Designing a helical minibinder against a Clostridium DUF559 domain-containing protein

The binder covered a two-part surface on its target, a DUF559 domain-containing protein from Clostridium. One part was a helical face rich in aspartate and glutamate, with a valine and a methionine among them. Beside it lay a stretch bearing lysine, tryptophan, asparagine, proline and two serines.

Target sequence: MPNKERKYDSDFEVEVYDMLVEKGYEVHTQVGVSGYRIDMAIYDNKSEKYILGIECDGAAYHSSKSARERDIHRQRYLESRGWNIIRVWSKHWWSNPSNEIRRIENKVKEIEYNNLKKV

Starting binder, 75 residues: SQEEFIRRMQALWRELREAARADDPPEVLRVIAAIRRHAPGATPPQREQYEFAARTARTRLRRVRERIAERRRRA

Predicted structure:
């Protein structure tokens, strides 16, 4: 259904995408995982795997108890399927995008380091 | 205020994206000038973010100019 509500504003997601691409990452949007869609995910061509899913959370929209419970279940499900997920909140982004990009870069480095140890 | 800063940053980033995607160097330069006008009156943390935006804008300006030059060579 086309009626899935956009989170906060389309400019936010586009800016996150653009900056990640400018940093040299290959980024895929709306990545499907068993009925869920991850806003965007960094893809590693060498390993042919997604390194990190990025959830762009634009609002305290649906801050009800049931909405929070669904978010927790979604997060646990994605993690059980092996996803690494980072959340980026729009107000944090607009106030300090350089820090949010640094958070993402650091998480990618951590994941890449951990993957090398397994080899 | 912090809310006013956020609204201004959203607007500046939107204007920069639109200018860069339109391959419009004068408009990218206008956004850079707007950033420079706002930065002196900002708090130190906010000024750091204006500086980050200005650096990003200069990178995008360079890429816009490269795209324009490439198109002219191919025409």
């Amino acid at each position: 259904m086309p009626n899935k509500e956009r989170k906060y504003d389309s400019d936010f997601e586009v800016e996150v995408y653009d900056m990640l691409v400018e940093k040299g990452y290959e980024v895929h949007t709306q990545v499907g995982v068993s009925g869920y869609r991850i806003d965007m995910a960094i893809y590693d061509n060498k390993s042919e795997k997604y390194i990190l899913g990025i959830e762009c959370d634009g609002a305290a929209y649906h801050s009800s108890k049931s909405a929070r419970e669904r978010d927790i279940h979604r997060q646990r499900y994605l993690e059980s399927r092996g996803w690494n997920i980072i959340r980026v909140w729009s107000k944090h982004w607009w106030s300090n995008p350089s820090n949010e990009i640094r958070r993402i870069e650091n998480k990618v480095k951590e994941i890449e380091y951990n993957n090398l140890k397994k080899v | 205020s912090q809310e006013e800063f956020i609204r201004r940053m959203q607007a500046l980033w939107r204007e920069l994206r639109e200018a860069a995607r339109a391959d419009d160097p004068p408009e990218v330069l206008r956004v850079i000038a707007a950033i420079r006008r706002h930065a002196p009156g900002a708090t130190p943390p906010q000024r750091e973010q204006y500086e980050f935006a200005a650096r990003t804008a200069r990178t995008r300006l360079r890429r816009v100019r490269e795209r324009i030059a490439e198109r002219r060579r191919r025409a």

The binder met this surface with helices 1 and 3. All structures and binding effects here were computed, so experiments might tell a different story. Each mutant carried edits to the binder and was compared with the parent sequence, meaning the best design up to that point.

1. Gln2 to Glu and Gln10 to Arg were made together in helix 1, where Gln2 grazed target Ser95 and Gln10 lay against target Trp94. The mutant ranked better and became the parent sequence. Glu2 brushed target Lys91, and Arg10 stayed on the tryptophan. Binder Arg17 gained packing against target Glu15, while binder Gln49 reached target Pro97 and the Ser98 backbone. Better charge matching may have helped, but neither edit was tested alone.

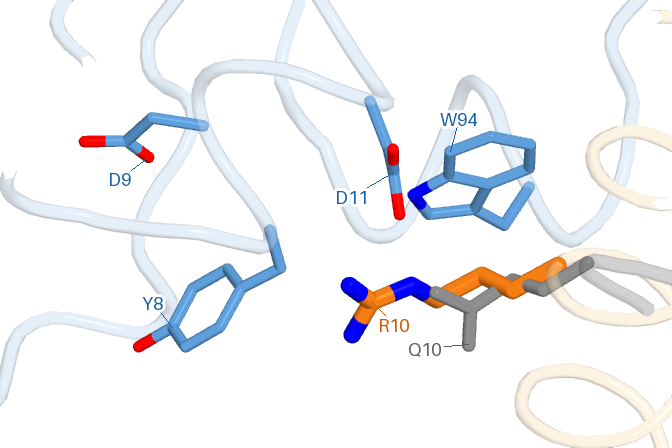
Gln10 to Arg, with the old side chain gray, the new one orange, and target Tyr8, Asp9, Asp11 and Trp94 blue. Each close-up shows one of several predicted models, with close polar atoms joined by dashes; a bond that most other predictions lack is treated as absent in the text.

2. Arg7 to Glu reversed a charge in helix 1, at a residue with no lasting target contact. The edit was predicted to be neutral and was not kept. Glu7 made no steady contact either, which probably explains the tolerance.

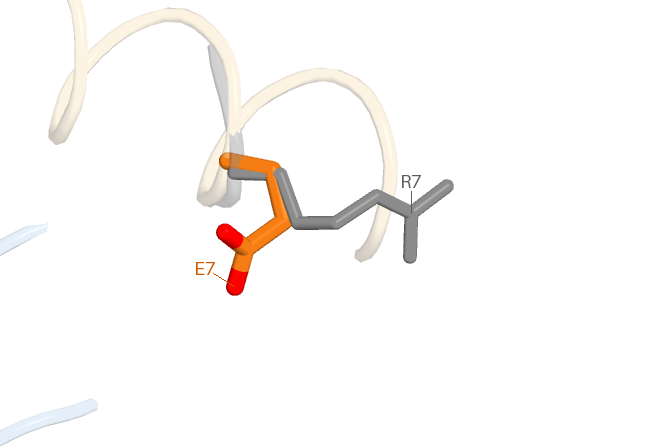
Arg7 to Glu, with no target residue near enough to draw.

3. Phe52 to His altered a helix 3 ring that rested on target Met19, Pro97 and Ser98. Predicted affinity fell sharply. His52 retained only the serine, and binder Gln49 lost its contacts with target Pro97 and the Ser98 backbone. A smaller, polar ring presumably covered the nonpolar methionine and proline poorly.

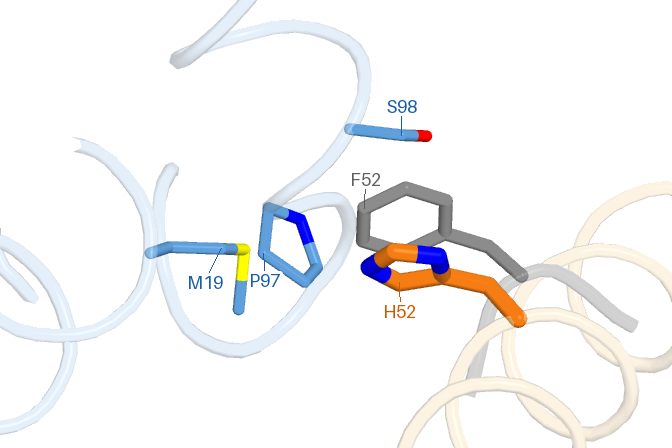
Phe52 to His beside target Met19, Pro97 and Ser98.

4. Glu2 to Asp shortened the helix 1 side chain that skimmed target Lys91. The mutant ranked about level, so Glu2 stayed. Asp2 had no stable partner, and binder Gln49 lost its hydrogen bond to the target Ser98 backbone. Neither contact appeared to be essential.

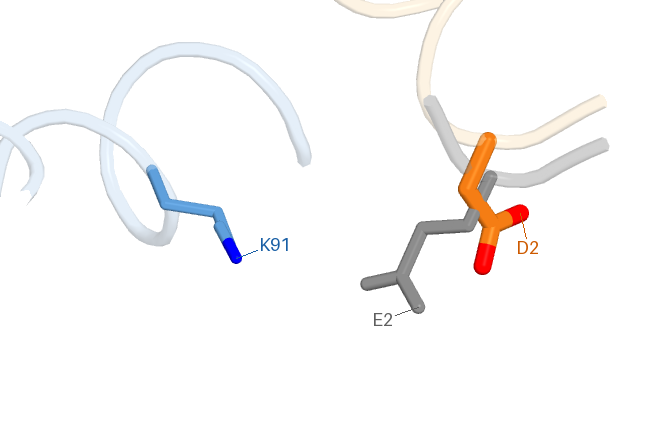
Glu2 to Asp near target Lys91.

5. Gln49 to Met and Phe52 to Leu were combined in helix 3. Gln49 had hydrogen-bonded to target Asn96 and Ser98 and touched Pro97, while Phe52 covered target Met19, Pro97 and Ser98. This was a much poorer predicted binder. It could not be placed reliably on the target, so its contacts were unknown. Losing the amide, the ring or both could have been responsible.

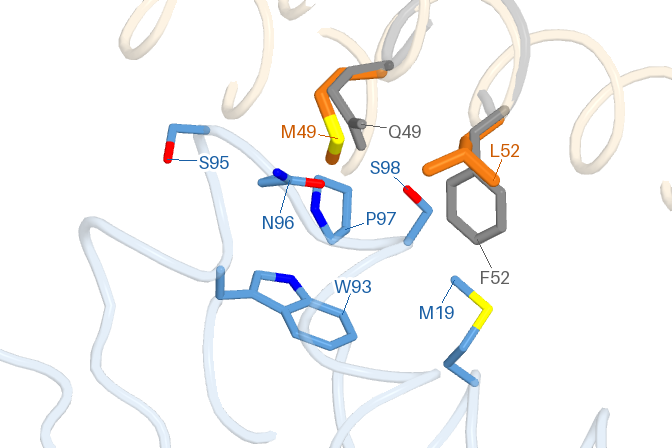
Gln49 to Met and Phe52 to Leu, laid onto the parent pose, with target Met19, Asn96, Pro97 and Ser98.

6. Phe52 to Asp put a short acid in place of the ring lying on target Met19, Pro97 and Ser98. The edit was computed to be highly unfavorable. Asp52 only just reached the serine, and binder Gln49 lost its hydrogen bonds to target Ser98 along with its Pro97 contact. As with histidine, the likely problem was lost nonpolar packing, here perhaps compounded by a negative charge near an acidic surface.

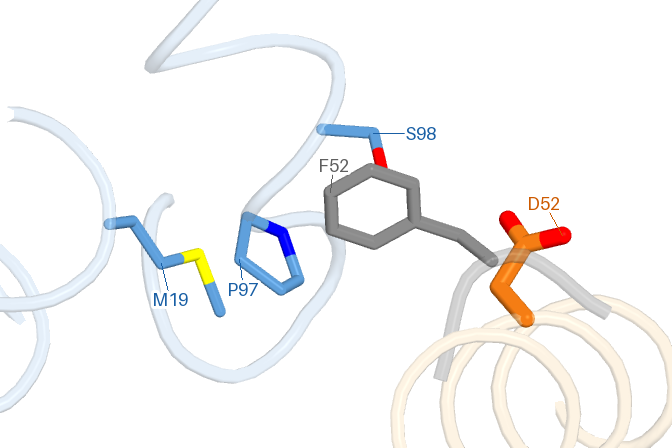
Phe52 to Asp with target Met19, Pro97 and Ser98.

7. Ile6 to Leu moved a branch point in a helix 1 side chain that touched target Lys91, Trp94 and Ser95. The mutant ranked worse. Leu6 held the tryptophan and serine but lost the lysine, and binder Gln49 let go of target Pro97 and the Ser98 backbone. Since the two side chains are the same size, shape seemed to matter.

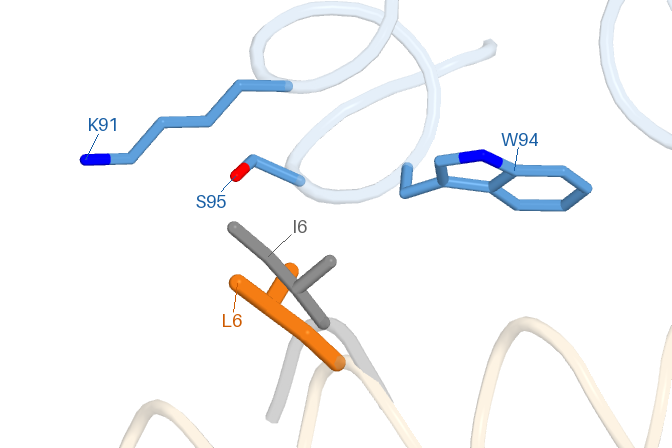
Ile6 to Leu beside target Lys91, Trp94 and Ser95.

8. Arg10 to Ala and Arg60 to Ala trimmed one arginine from each contacting helix. Arg10 had leaned on target Trp94, and Arg60 had formed a salt bridge with target Glu22. The pair was predicted to be strongly deleterious, and no dependable bound arrangement emerged. Removing two long, positive side chains plausibly cost both packing and attraction to the acidic face, though their shares could not be separated.

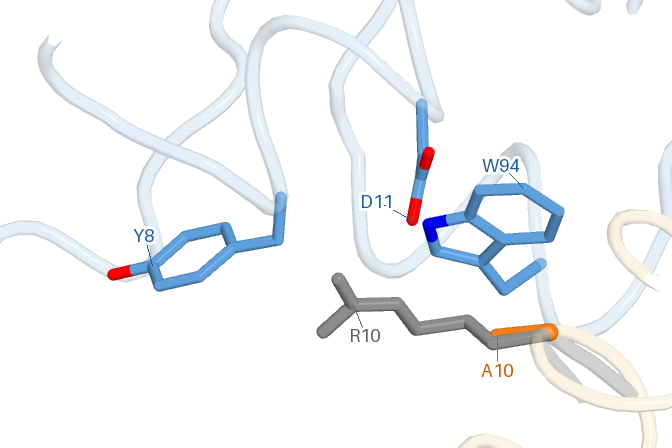
Arg10 to Ala, laid onto the parent pose, with target Tyr8, Asp11 and Trp94.

9. Phe52 to Tyr added a hydroxyl to the ring on target Met19, Pro97 and Ser98, while Arg60 to Lys changed the partner of target Glu22. Predicted affinity fell a long way. Tyr52 kept all three neighbors, but Lys60 made no steady contact, and binder Gln49 again lost target Pro97 and the Ser98 backbone. The missing salt bridge was a plausible cause, but a penalty from the hydroxyl could not be excluded.

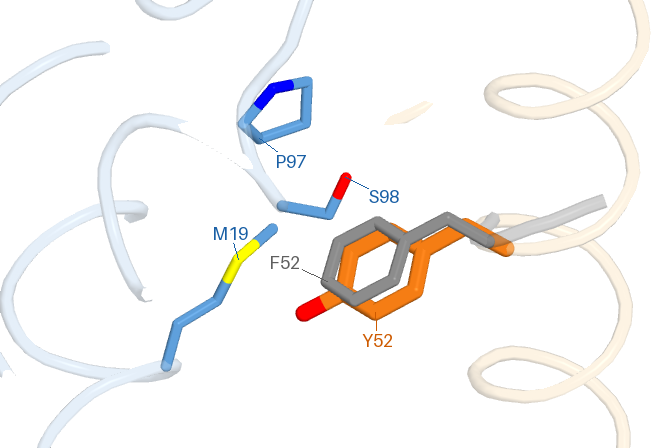
Phe52 to Tyr against target Met19, Pro97 and Ser98.

10. Ile6 to Thr came with Phe52 to Val. The isoleucine had contacted target Lys91, Trp94 and Ser95, and the phenylalanine target Met19, Pro97 and Ser98. The mutant ranked far worse, and its position on the target was uncertain. Shrinking two nonpolar side chains probably removed too much packing, although neither edit could be singled out.

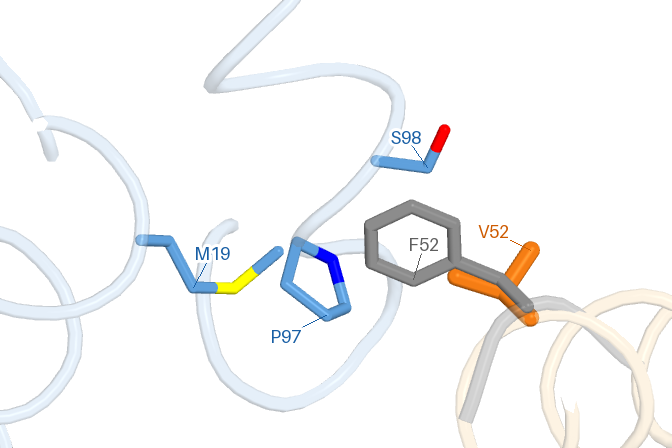
Phe52 to Val with target Met19, Pro97 and Ser98.

11. Gln49 to Phe replaced the amide that bonded to target Asn96 and Ser98 and sat against Pro97. The result was a far poorer predicted binder. Phe49 lay on target Ser95 instead, binder Phe5 and Ile6 both lost that serine, and binder Trp13 lost target Pro97. The ring could not replace the hydrogen bonds, and its bulk apparently disturbed helix 1.

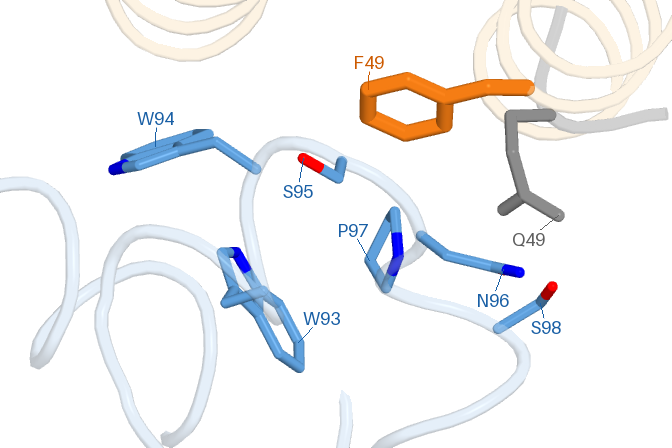
Gln49 to Phe beside the target stretch from Trp93 through Ser98.

12. Arg10 to Gln restored the starting residue against target Trp94, and Gln49 to His changed the partner of target Asn96, Pro97 and Ser98. Together they were predicted to be neutral, and the parent sequence stood. Gln10 still touched the tryptophan. His49 hydrogen-bonded to the target Trp94 backbone and contacted Trp94 and Pro97, although helix 1 lost its packing on target Lys91 and Ser95. A compact polar residue seemed workable at position 49, unless the two edits offset each other.

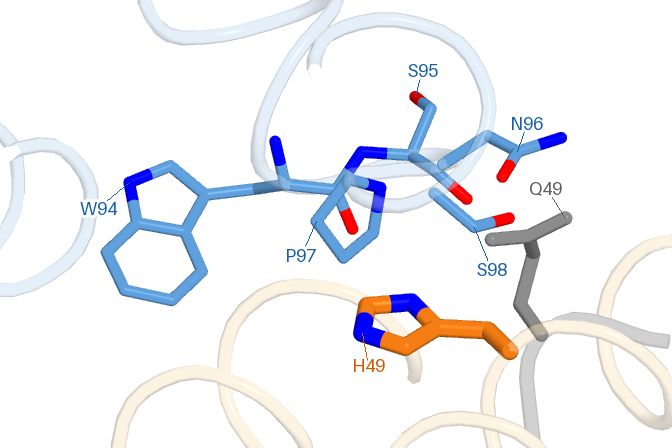
Gln49 to His with target Trp94, Ser95, Asn96, Pro97 and Ser98.

13. Gln49 to Tyr set a phenol where the amide had bonded to target Asn96 and Ser98. This was computed to be very unfavorable. Tyr49 bonded to the target Trp94 backbone and touched Ser95 and Pro97. Binder Ile6 lost target Ser95, while binder Arg63 settled against target Glu22. Histidine had found the same backbone partner, so tyrosine's greater size was a likely liability.

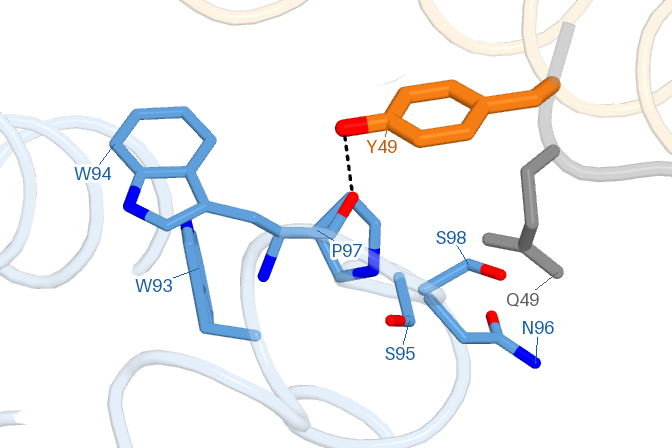
Gln49 to Tyr beside the target stretch from Trp93 through Ser98.

14. Arg17 to His changed a helix 1 residue that formed salt bridges with target Asp11 and Glu15 and lay across Val14. Predicted affinity dropped steeply, and the model gave no trustworthy placement. Histidine is short and mostly uncharged at neutral pH, so it probably could not engage both acids.

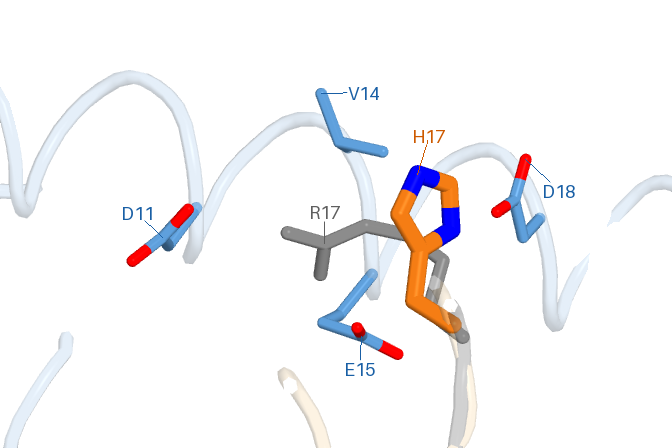
Arg17 to His, laid onto the parent pose, with target Asp11, Val14, Glu15 and Asp18.

15. Gln49 to Leu put a similarly sized hydrocarbon in place of the amide contacting target Asn96, Pro97 and Ser98. The mutant ranked much worse, with no reliable complex to inspect. Because leucine added little bulk, the result suggested that this position needed hydrogen bonding as well as modest size.

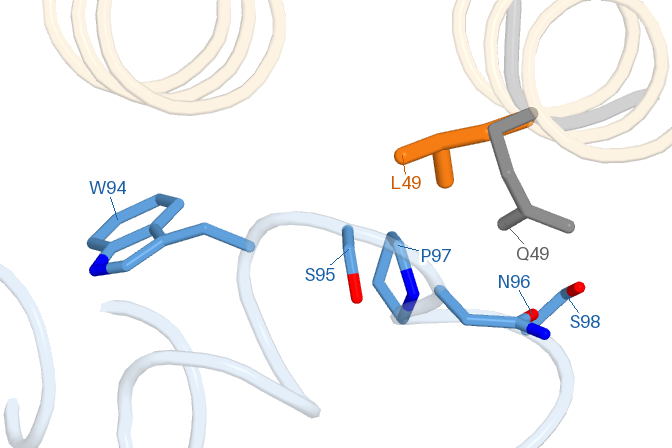
Gln49 to Leu, laid onto the parent pose, with target Asn96, Pro97 and Ser98.

16. Arg63 to His altered a helix 3 residue in marginal contact with target Glu22. Predicted affinity was essentially unchanged, and Arg63 was retained. His63 had no persistent contact, but there had apparently been little to lose.

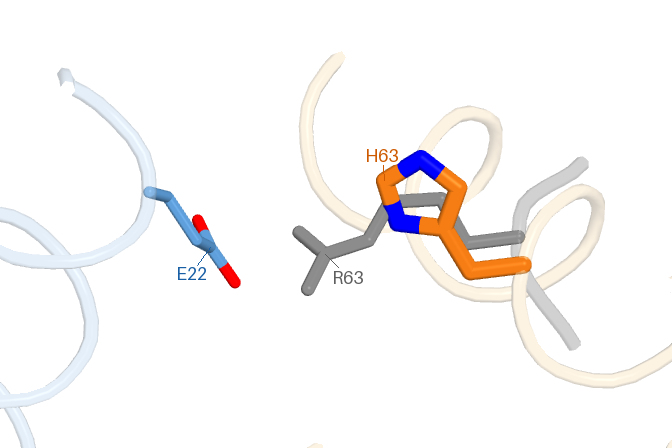
Arg63 to His near target Glu22.

17. Trp13 to Phe reduced the helix 1 ring that sat against target Met19, Trp94 and Pro97. The edit was predicted to be beneficial and was kept. Phe13 contacted target Glu15, Met19 and Trp94, while binder Met9 took up target Pro97. Binder Arg63 now lay against target Glu22 and bonded to its backbone, and binder Arg17 lost its packing on target Glu15 but kept the salt bridge. The smaller ring may have let the surrounding side chains seat more closely.

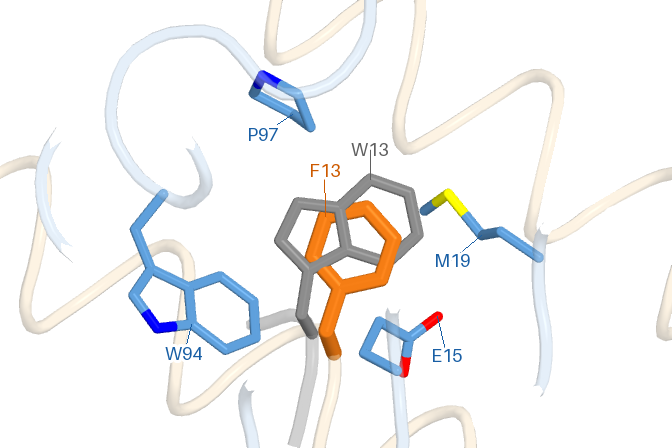
Trp13 to Phe among target Glu15, Met19, Trp94 and Pro97.

The best design carried Gln2 to Glu, Gln10 to Arg and Trp13 to Phe. It ranked far better than the start, and its interface was predicted with confidence.

Final binder: SEEEFIRRMRALFRELREAARADDPPEVLRVIAAIRRHAPGATPPQREQYEFAARTARTRLRRVRERIAERRRRA

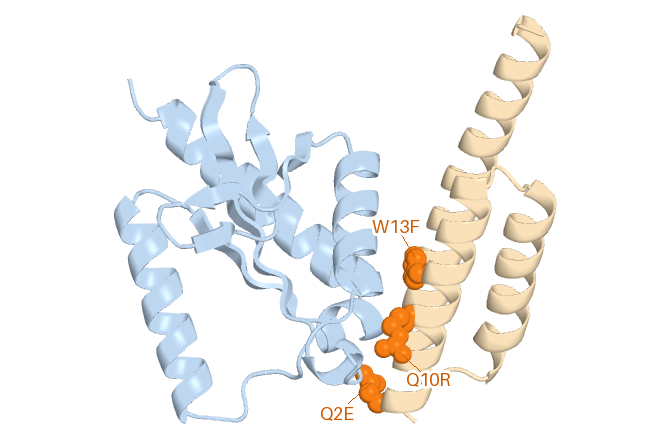
The final complex, with the target pale blue, the binder pale orange, and side chains that differ from the start as orange spheres.

The predictions favored a binder with closely fitted nonpolar side chains at the center. Binder Phe52 covered target Met19 and Pro97, and every mutant that replaced it fared much worse, though only histidine and aspartate were tested alone. Phenylalanine was preferred over tryptophan at binder position 13, and isoleucine over leucine at position 6. Position 49 favored a compact hydrogen-bonding residue, glutamine or possibly histidine, for the target stretch from Trp94 through Ser98.

Along the acidic face, the predictions favored arginines. The clearest case was binder Arg17, which bridged target Asp11 and Glu15. In the final model, binder Arg10 paired with target Asp9 and binder Arg60 with target Glu15 and Glu22, but both were edited only in combinations. Binder Arg14 and Arg21, which paired with target Asp11 and Asp18 respectively, were never varied. The changes to avoid were smaller polar residues at binder position 52, bulky or purely nonpolar ones at 49, and shortening or neutralizing Arg17. Peripheral positions 2, 7 and 63 tolerated the substitutions tried.